The target is a DNA-binding response regulator from Gammaproteobacteria, possibly just one domain of the protein. The site of interest takes in its C-terminal helix, the loop leading into that helix, and neighbouring parts of the fold.

Target sequence: MADILIVDAADQIKSEFSAERASVQYAENEMQALNKSAGSSSAIILLHYEARKNQTPEYIKQLNSVPQSKVVVIAQALSDKDILACLMAGAQGYIKIKDLGRYSERLLSAISKGEAWISRRMTAELLNILRSA

The starting design, an 81-residue minibinder: SDEDIDVEEFKEILKEFKEAVKKILKRNGLPEDDELAQKILKYIDKAIDNVDEEGKYNFPIVVILRLVFKIIKEKKKEDEG

The predicted pose of the binder on its target:
Amino acid sequence: MADILIVDAADQIKSEFSAERASVQYAENEMQALNKSAGSSSAIILLHYEARKNQTPEYIKQLNSVPQSKVVVIAQALSDKDILACLMAGAQGYIKIKDLGRYSERLLSAISKGEAWISRRMTAELLNILRSA
Amino acid sequence: SDEDIDVEEFKEILKEFKEAVKKILKRNGLPEDDELAQKILKYIDKAIDNVDEEGKYNFPIVVILRLVFKIIKEKKKEDEG
């Protein structure tokens, strides 16, 4: 049973994710999320991008202060620029809300194993940025 | 579209990434024969081997980078203190 923390002040993720298959908690802000994450040995944090929009990368950095946490960004759609900003801040992946119902099990399995949930194309973009730095 | 890079091309890019990590570790006092450097490089090798056509989301680039930078910071902290 995976420990899931949904950070979504607009309550838009719940309907797309089956709560009965996982232990699910909710948070509306970063302090509440940090407190709940610190009490768990391993948590996958489903972070709704629209809650903080362009401030999301800073929020990810705060959540990453908990070493066991694994942050996945969820949104209707994001530009490649916004996805990259989240990944550089330490998110382990990005998934569209529309895909969450189909891929929940595979997402949880991959993230739990330490794998990233990003496309090969986006991974290549990350590597290009790092090589030119 | 989003997944148009084939697995063989992607694996070559990942091997170049591994060589970049090796150079970064060496510059920061962790040469290739160092025990920690070997663990990281072996982890990267296993991750590259796990890339396949169906596992388009299965290379842990973000986790690897986070681990590399964490180890470099701990090494620098030890050398300073």

All structures and binding effects described here are predicted, not measured. At the outset, the binder cannot be placed on the target with confidence. Mutations always refer to the binder, and they carry forward only when a trial beats the best design so far.

Trial 1 combines I5Q, L14I, I61M and R66L, and computed binding goes down. The mutations lie in the binder's N-terminal loop and helices 1 and 3. Neither design has a reliable pose, so contacts cannot explain the drop.

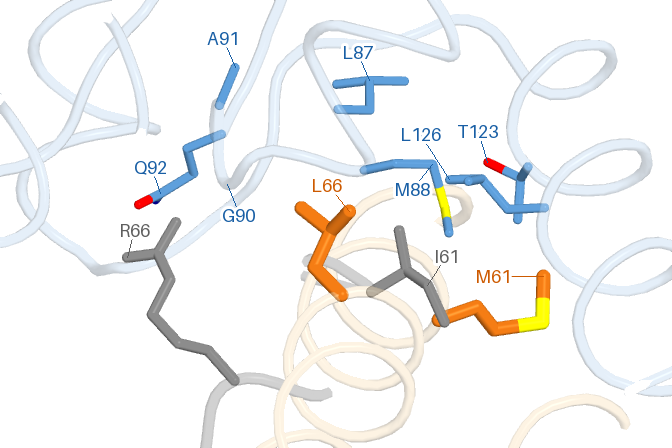
I61M and R66L near target Leu87, Met88 and Leu126, with old side chains in gray, new ones in orange and target residues in blue. Dashes in these pictures mark polar contacts in a single prediction; the text goes by what most predictions agree on, which may be fewer bonds.

Trial 2, with I5F and R66E, scores below the starting design. One mutation enlarges a loop side chain and the other reverses a charge on helix 3. The pose stays uncertain, and neither can be singled out.

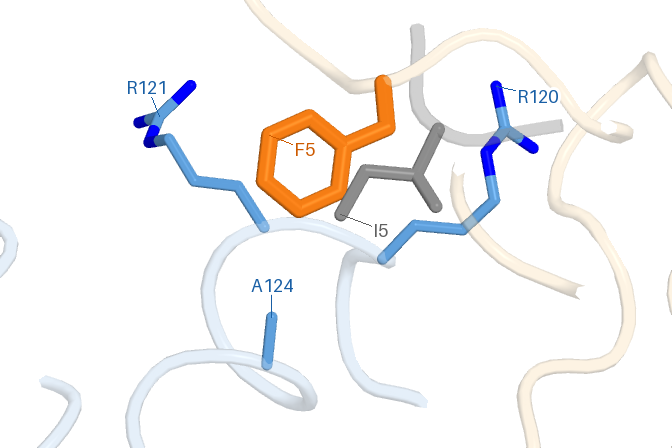
I5F beside target Arg120, Arg121 and Ala124.

In trial 3, I5D and Y57N send computed binding down. Both replace sizeable, mostly nonpolar loop side chains with small polar ones, but there is no dependable interface on which to judge the effect.

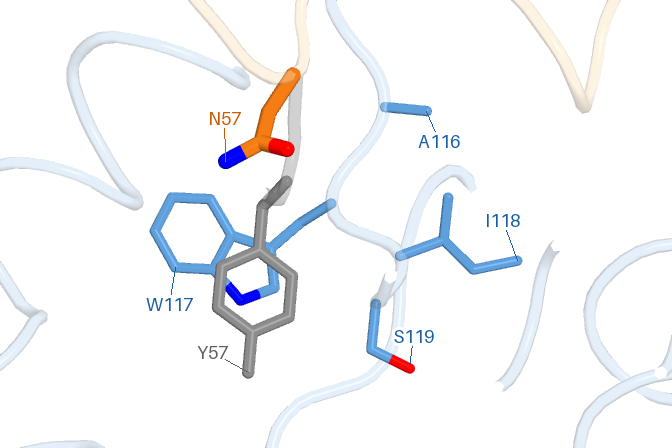
Y57N with the target loop from Ala116 to Ser119.

Trial 4 makes D2E, E3D, F10Y and N58G, and scores about level with the start. Apart from the new glycine, these are conservative changes. The binder's placement is still unresolved, and none is kept.

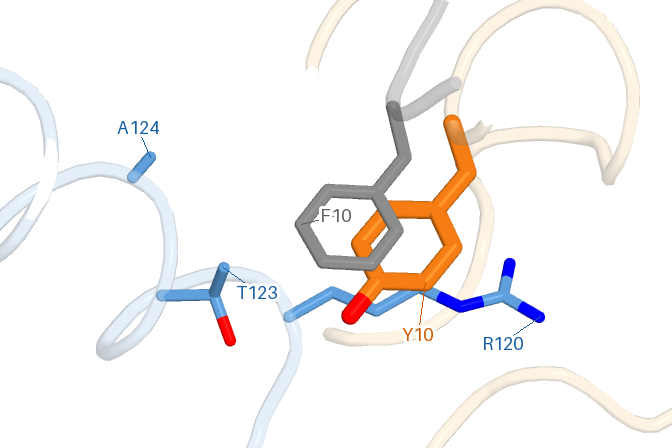
F10Y near target Arg120, Thr123 and Ala124.

With F10D and K56Y in trial 5, computed binding goes down. Aspartate favours helices poorly and cannot stand in for an aromatic ring, so helix 1 may suffer, though no trustworthy pose supports that guess.

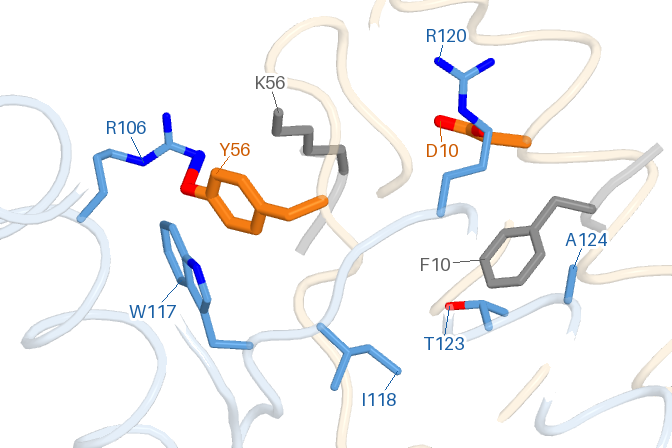
K56Y and F10D with target Arg106, Trp117, Arg120 and Thr123.

Trial 6 pairs Y57E with L65F and scores above the start. A confident pose now appears. On binder helix 3, Phe65 nestles among target Met88, Leu126, Ile129 and Leu130, while Glu57, in the preceding binder loop, lies against target Trp117. A phenyl ring plausibly fills that hydrophobic patch more fully than leucine, although the pairing prevents crediting either mutation alone. Both are carried forward.

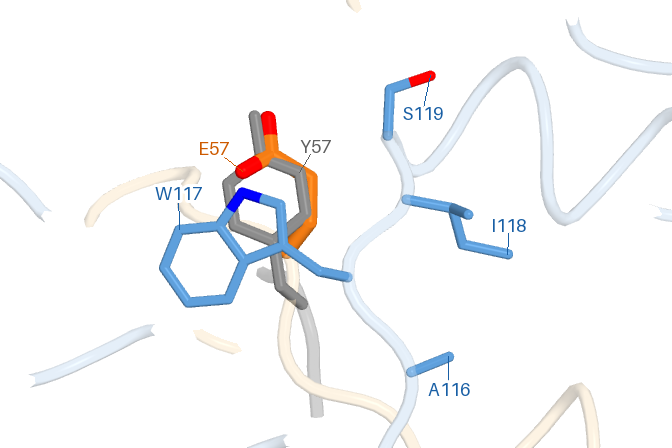
Y57E beside target Trp117, Ile118 and Ser119.

Trial 7 introduces I13D and I72Q, and computed binding goes down. Binder Ile13 had rested on target Ala124, and binder Ile72 had only grazed target Leu130 and Ala133. After the change, the pose is uncertain again. A likely cost is putting a carboxylate, which prefers water, against the nonpolar face of the target helix.

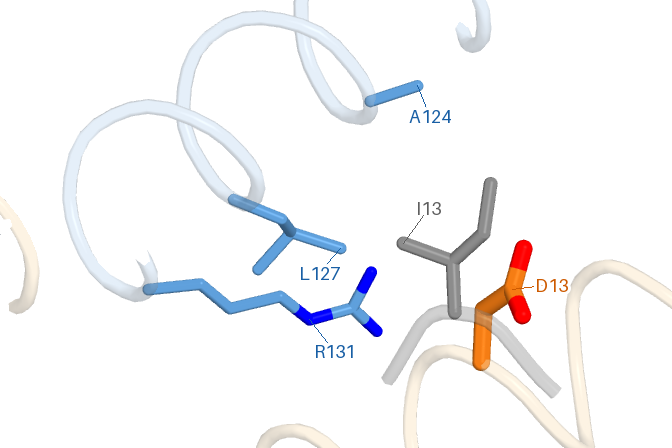
I13D facing target Ala124, Leu127 and Arg131.

Trial 8 brings E3D, F10Y and V62L, and computed binding goes up. Binder Val62 had packed only with target Ala116, whereas the longer leucine also reaches Gln92 and Leu126. Binder Tyr10 keeps the ring's contacts with target Arg120 and Thr123 and adds a hydrogen bond to the threonine. Binder Asp3, replacing a glutamate that hardly met the target, takes over from its neighbour Asp4 in bonding to the backbone of target Arg120 and Arg121. Salt bridges also form from binder Asp2 and Glu16 to target Lys96 and Arg131, respectively.

E3D and F10Y were part of the neutral trial 4, which hints that V62L matters, but that design lacked a settled pose. All three mutations are kept.

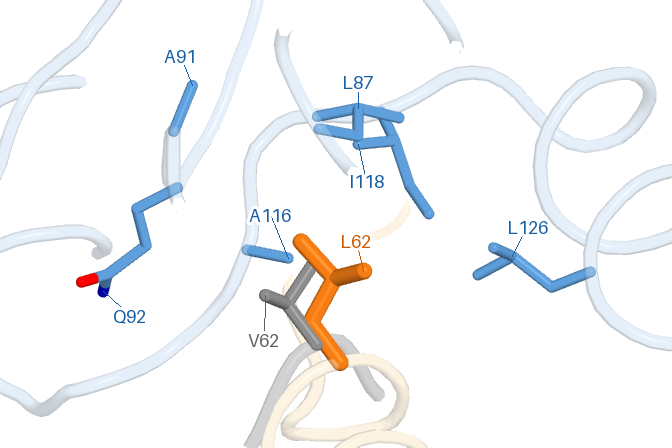
V62L among target Gln92, Ala116, Ile118 and Leu126.

Trial 9, E53N with I72L, leaves computed binding essentially unchanged. Binder Leu72 sits more snugly on target Ala133 than isoleucine did, and binder Asn53 newly brushes target Arg120. Meanwhile, binder Asn58 and Phe69 lose their packing with target Ala110 and Leu130, respectively. Gains and losses seem to cancel, and the trial 8 design stays.

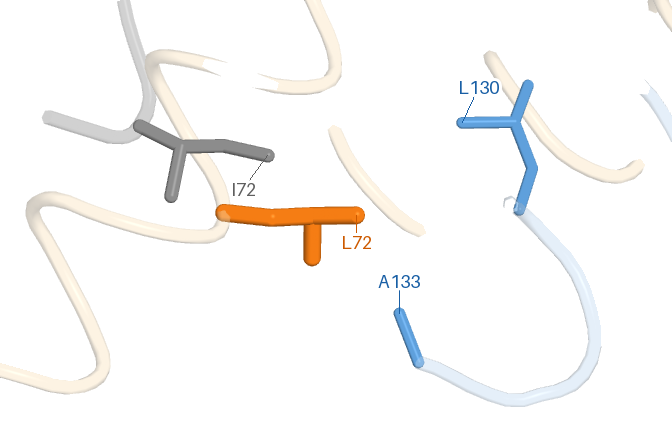
I72L near target Leu130 and Ala133.

Trial 10 makes E16Y, R27Q, D52N and V63I, and scores far below the best design so far. Binder Glu16 had lain against target Leu127 and formed a salt bridge with Arg131; uncharged tyrosine only skims them. Faint contacts at binder positions 27 and 63 vanish, and a new backbone hydrogen bond from binder Asn52 to target Arg120 does not compensate. The lost charge pair is a plausible cause, though binder Asp3 and Phe69 lose contacts too.

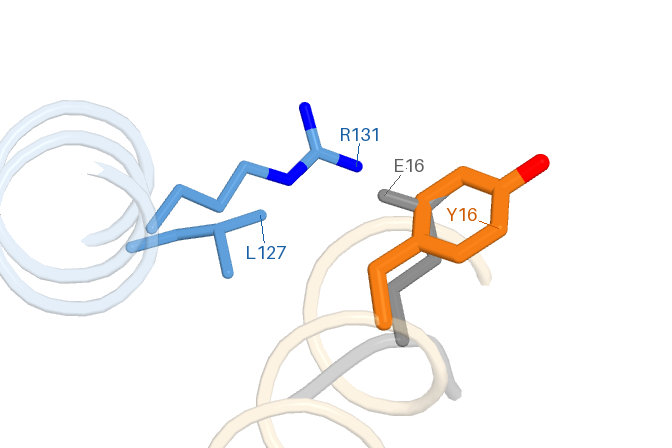
E16Y opposite target Leu127 and Arg131.

After K56L and N58Q in trial 11, computed binding holds about steady. Binder Lys56 had no lasting contact, while leucine finds target Tyr103 and Trp117. However, binder Gln58 gives up the asparagine's packing with target Ala110 and Trp117 for a glancing approach to Glu115 and Ala116. It looks like an even trade, and neither mutation is retained.

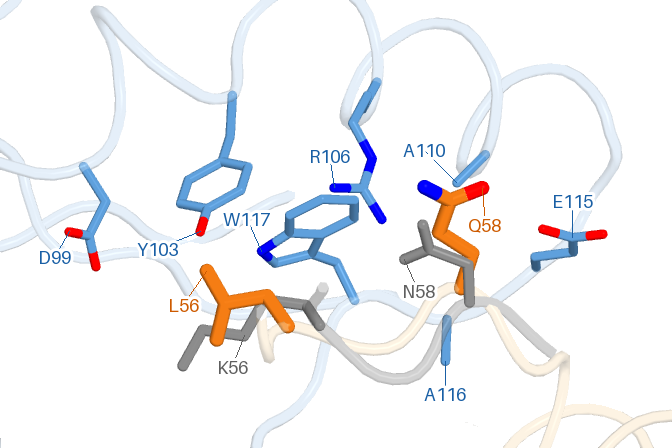
N58Q and K56L with target Tyr103, Ala110, Glu115 and Trp117.

Trial 12 tests K56V, L62Y and F65V, and scores below the trial 8 design. Binder Val56 gains contact with target Trp117, and binder Tyr62 keeps target Ala116 while exchanging Gln92 and Leu126 for Ile118. Binder Val65 scarcely reaches target Leu127 and Leu130, where phenylalanine had covered a whole patch. That loss of buried hydrophobic surface probably contributes.

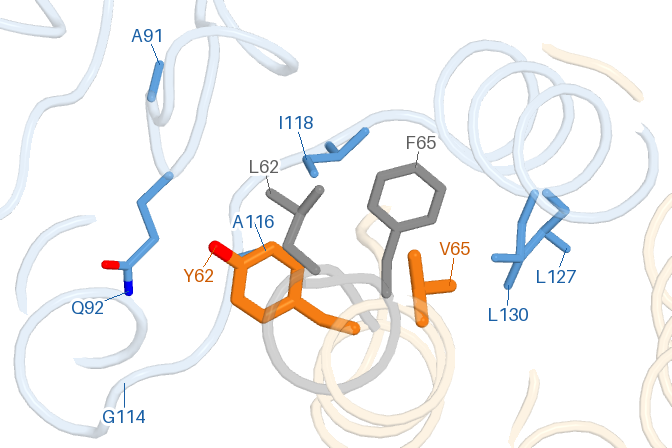
L62Y and F65V with target Ala116, Ile118, Leu127 and Leu130.

With I5L and K76R in trial 13, computed binding goes up. Binder Leu5, like isoleucine, lies along target Arg120 and Arg121 and bonds to Arg120 through its backbone. Binder position 76 makes no stable contact either way. The binder's N-terminal loop rearranges, with Asp4 regaining a hydrogen bond to the target backbone and Asp2 losing its salt bridge, but the contacts offer no clear explanation for the gain. Both mutations go forward.

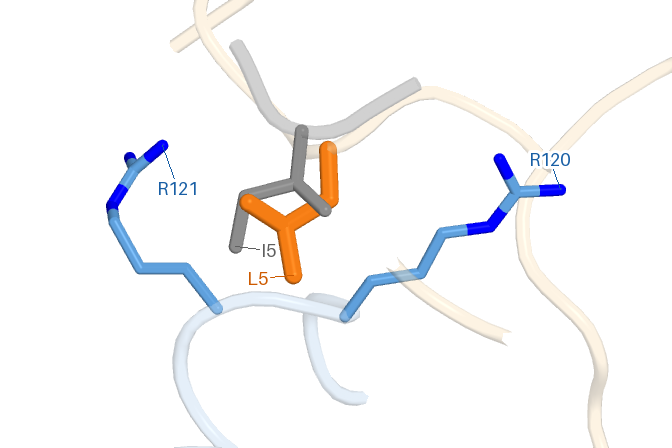
I5L alongside target Arg120 and Arg121.

Trial 14 combines D4Y, F65V and R66I, and computed binding goes down sharply. The binder no longer has a reliable placement. Its Asp4 had hydrogen-bonded to the backbone of target Arg120 and Arg121, its Phe65 had filled the hydrophobic patch, and its Arg66 had bonded to the backbone of target Leu87 and Ala91. Tyrosine lacks the carboxylate, valine the reach, and isoleucine the hydrogen-bond donors, so any of them could contribute.

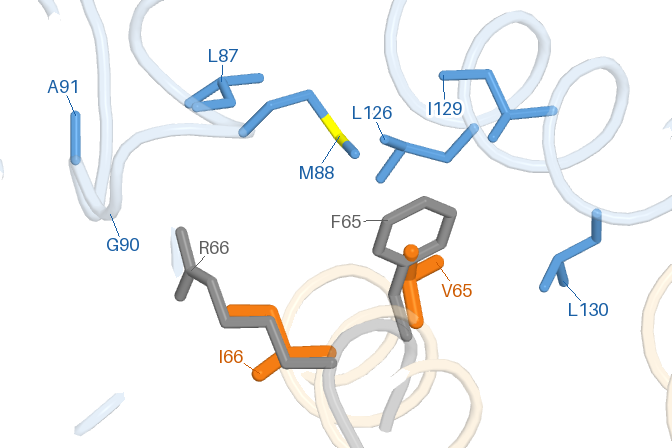
F65V and R66I, laid onto the earlier design's pose, with target Leu87, Met88, Ala91 and Leu130.

Trial 15, with F17L, A20T and F69M, scores above the trial 13 design. On binder helix 1, Leu17 keeps target Leu127 but lets go of Leu126 and Leu130, while binder Thr20 meets target Leu127 more closely than alanine did. Binder Met69 contacts target Leu130 and Ala133 in place of Ile129 and Leu130. Flexible methionine may fit the end of the target helix more easily, though the contacts show no obvious net gain. All three are adopted.

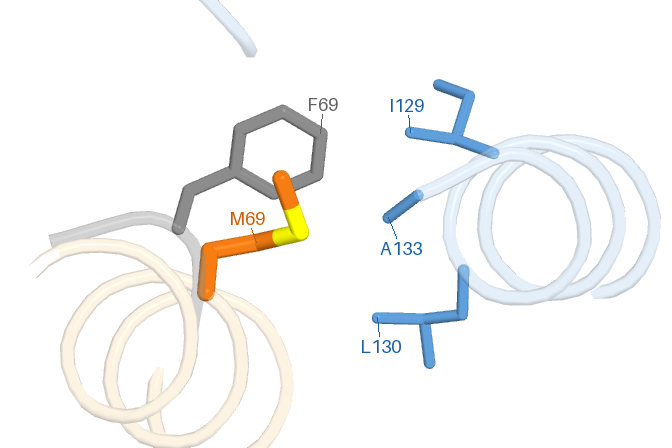
F69M near target Ile129, Leu130 and Ala133.

Trial 16 makes L17F, K56Q, F59N and P60R, and computed binding goes up. Restored binder Phe17 recovers target Leu126 and Leu130, so leucine may have been a passenger in trial 15. In the binder loop, Gln56 hydrogen-bonds to target Arg106, where lysine had come to rest on Trp117. Binder Phe59 and Pro60 had made only fleeting contact. Now Asn59 pairs backbone to backbone with target Ala116, and binder Arg60 bonds to the backbone of target Lys113 while lying against Glu115. Removing proline may free the loop to follow the target's main chain, but no mutation is isolated. All four are kept.

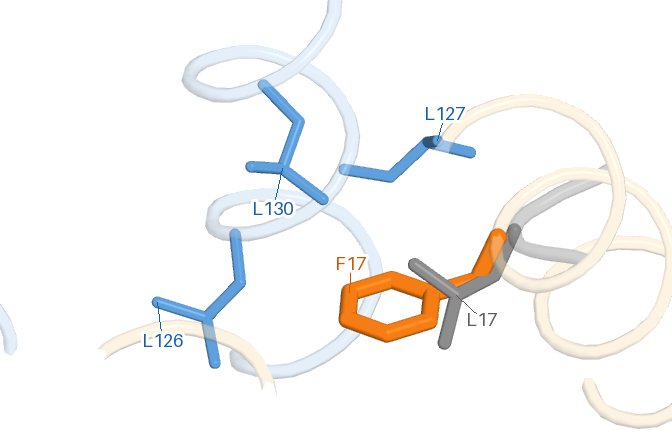
L17F facing target Leu126, Leu127 and Leu130.

The trial 16 design is the best overall, scoring far above the start with a confidently predicted interface. It carries E3D, I5L, F10Y, A20T, K56Q, Y57E, F59N, P60R, V62L, L65F, F69M and K76R.

Final sequence: SDDDLDVEEYKEILKEFKETVKKILKRNGLPEDDELAQKILKYIDKAIDNVDEEGQENNRILVIFRLVMKIIKEKRKEDEG

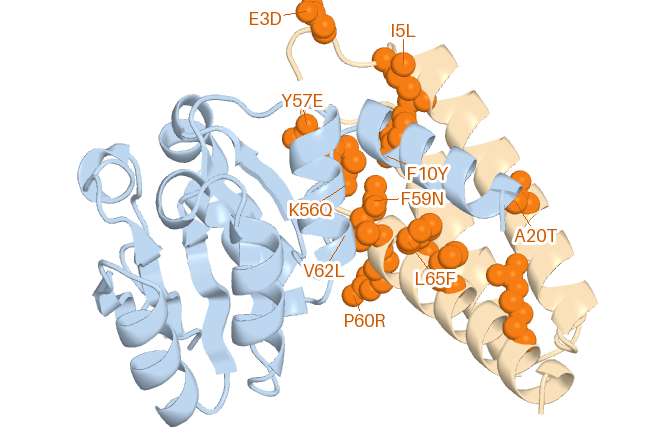
The final complex, with the target in pale blue, the binder in pale orange and side chains that differ from the start as orange spheres.

The predictions favour a hydrophobic centre covering the target's C-terminal helix and nearby Met88. Binder helix 3 supplies leucine at 62, a large aromatic ring at 65, and Val68 and Met69 against target Leu130. Binder helix 1 adds packing from Tyr10, Ile13, Phe17, Thr20 and Ile24.

Around that centre, they favour well-placed polar groups. Binder Glu16 pairs with target Arg131, binder Arg66 donates hydrogen bonds to the target backbone, and the acidic N-terminal loop meets target Lys96, Arg120 and Arg121. A polar binder loop at 56 to 60 engages target Arg106 and pairs its backbone with Ala116 and Ile118.

Because mutations always come in groups, the warnings are inferences. The predictions argue against shrinking binder Phe65 to valine, replacing Arg66, giving up the negative charge at 16, or putting aspartate at packing positions 10 and 13.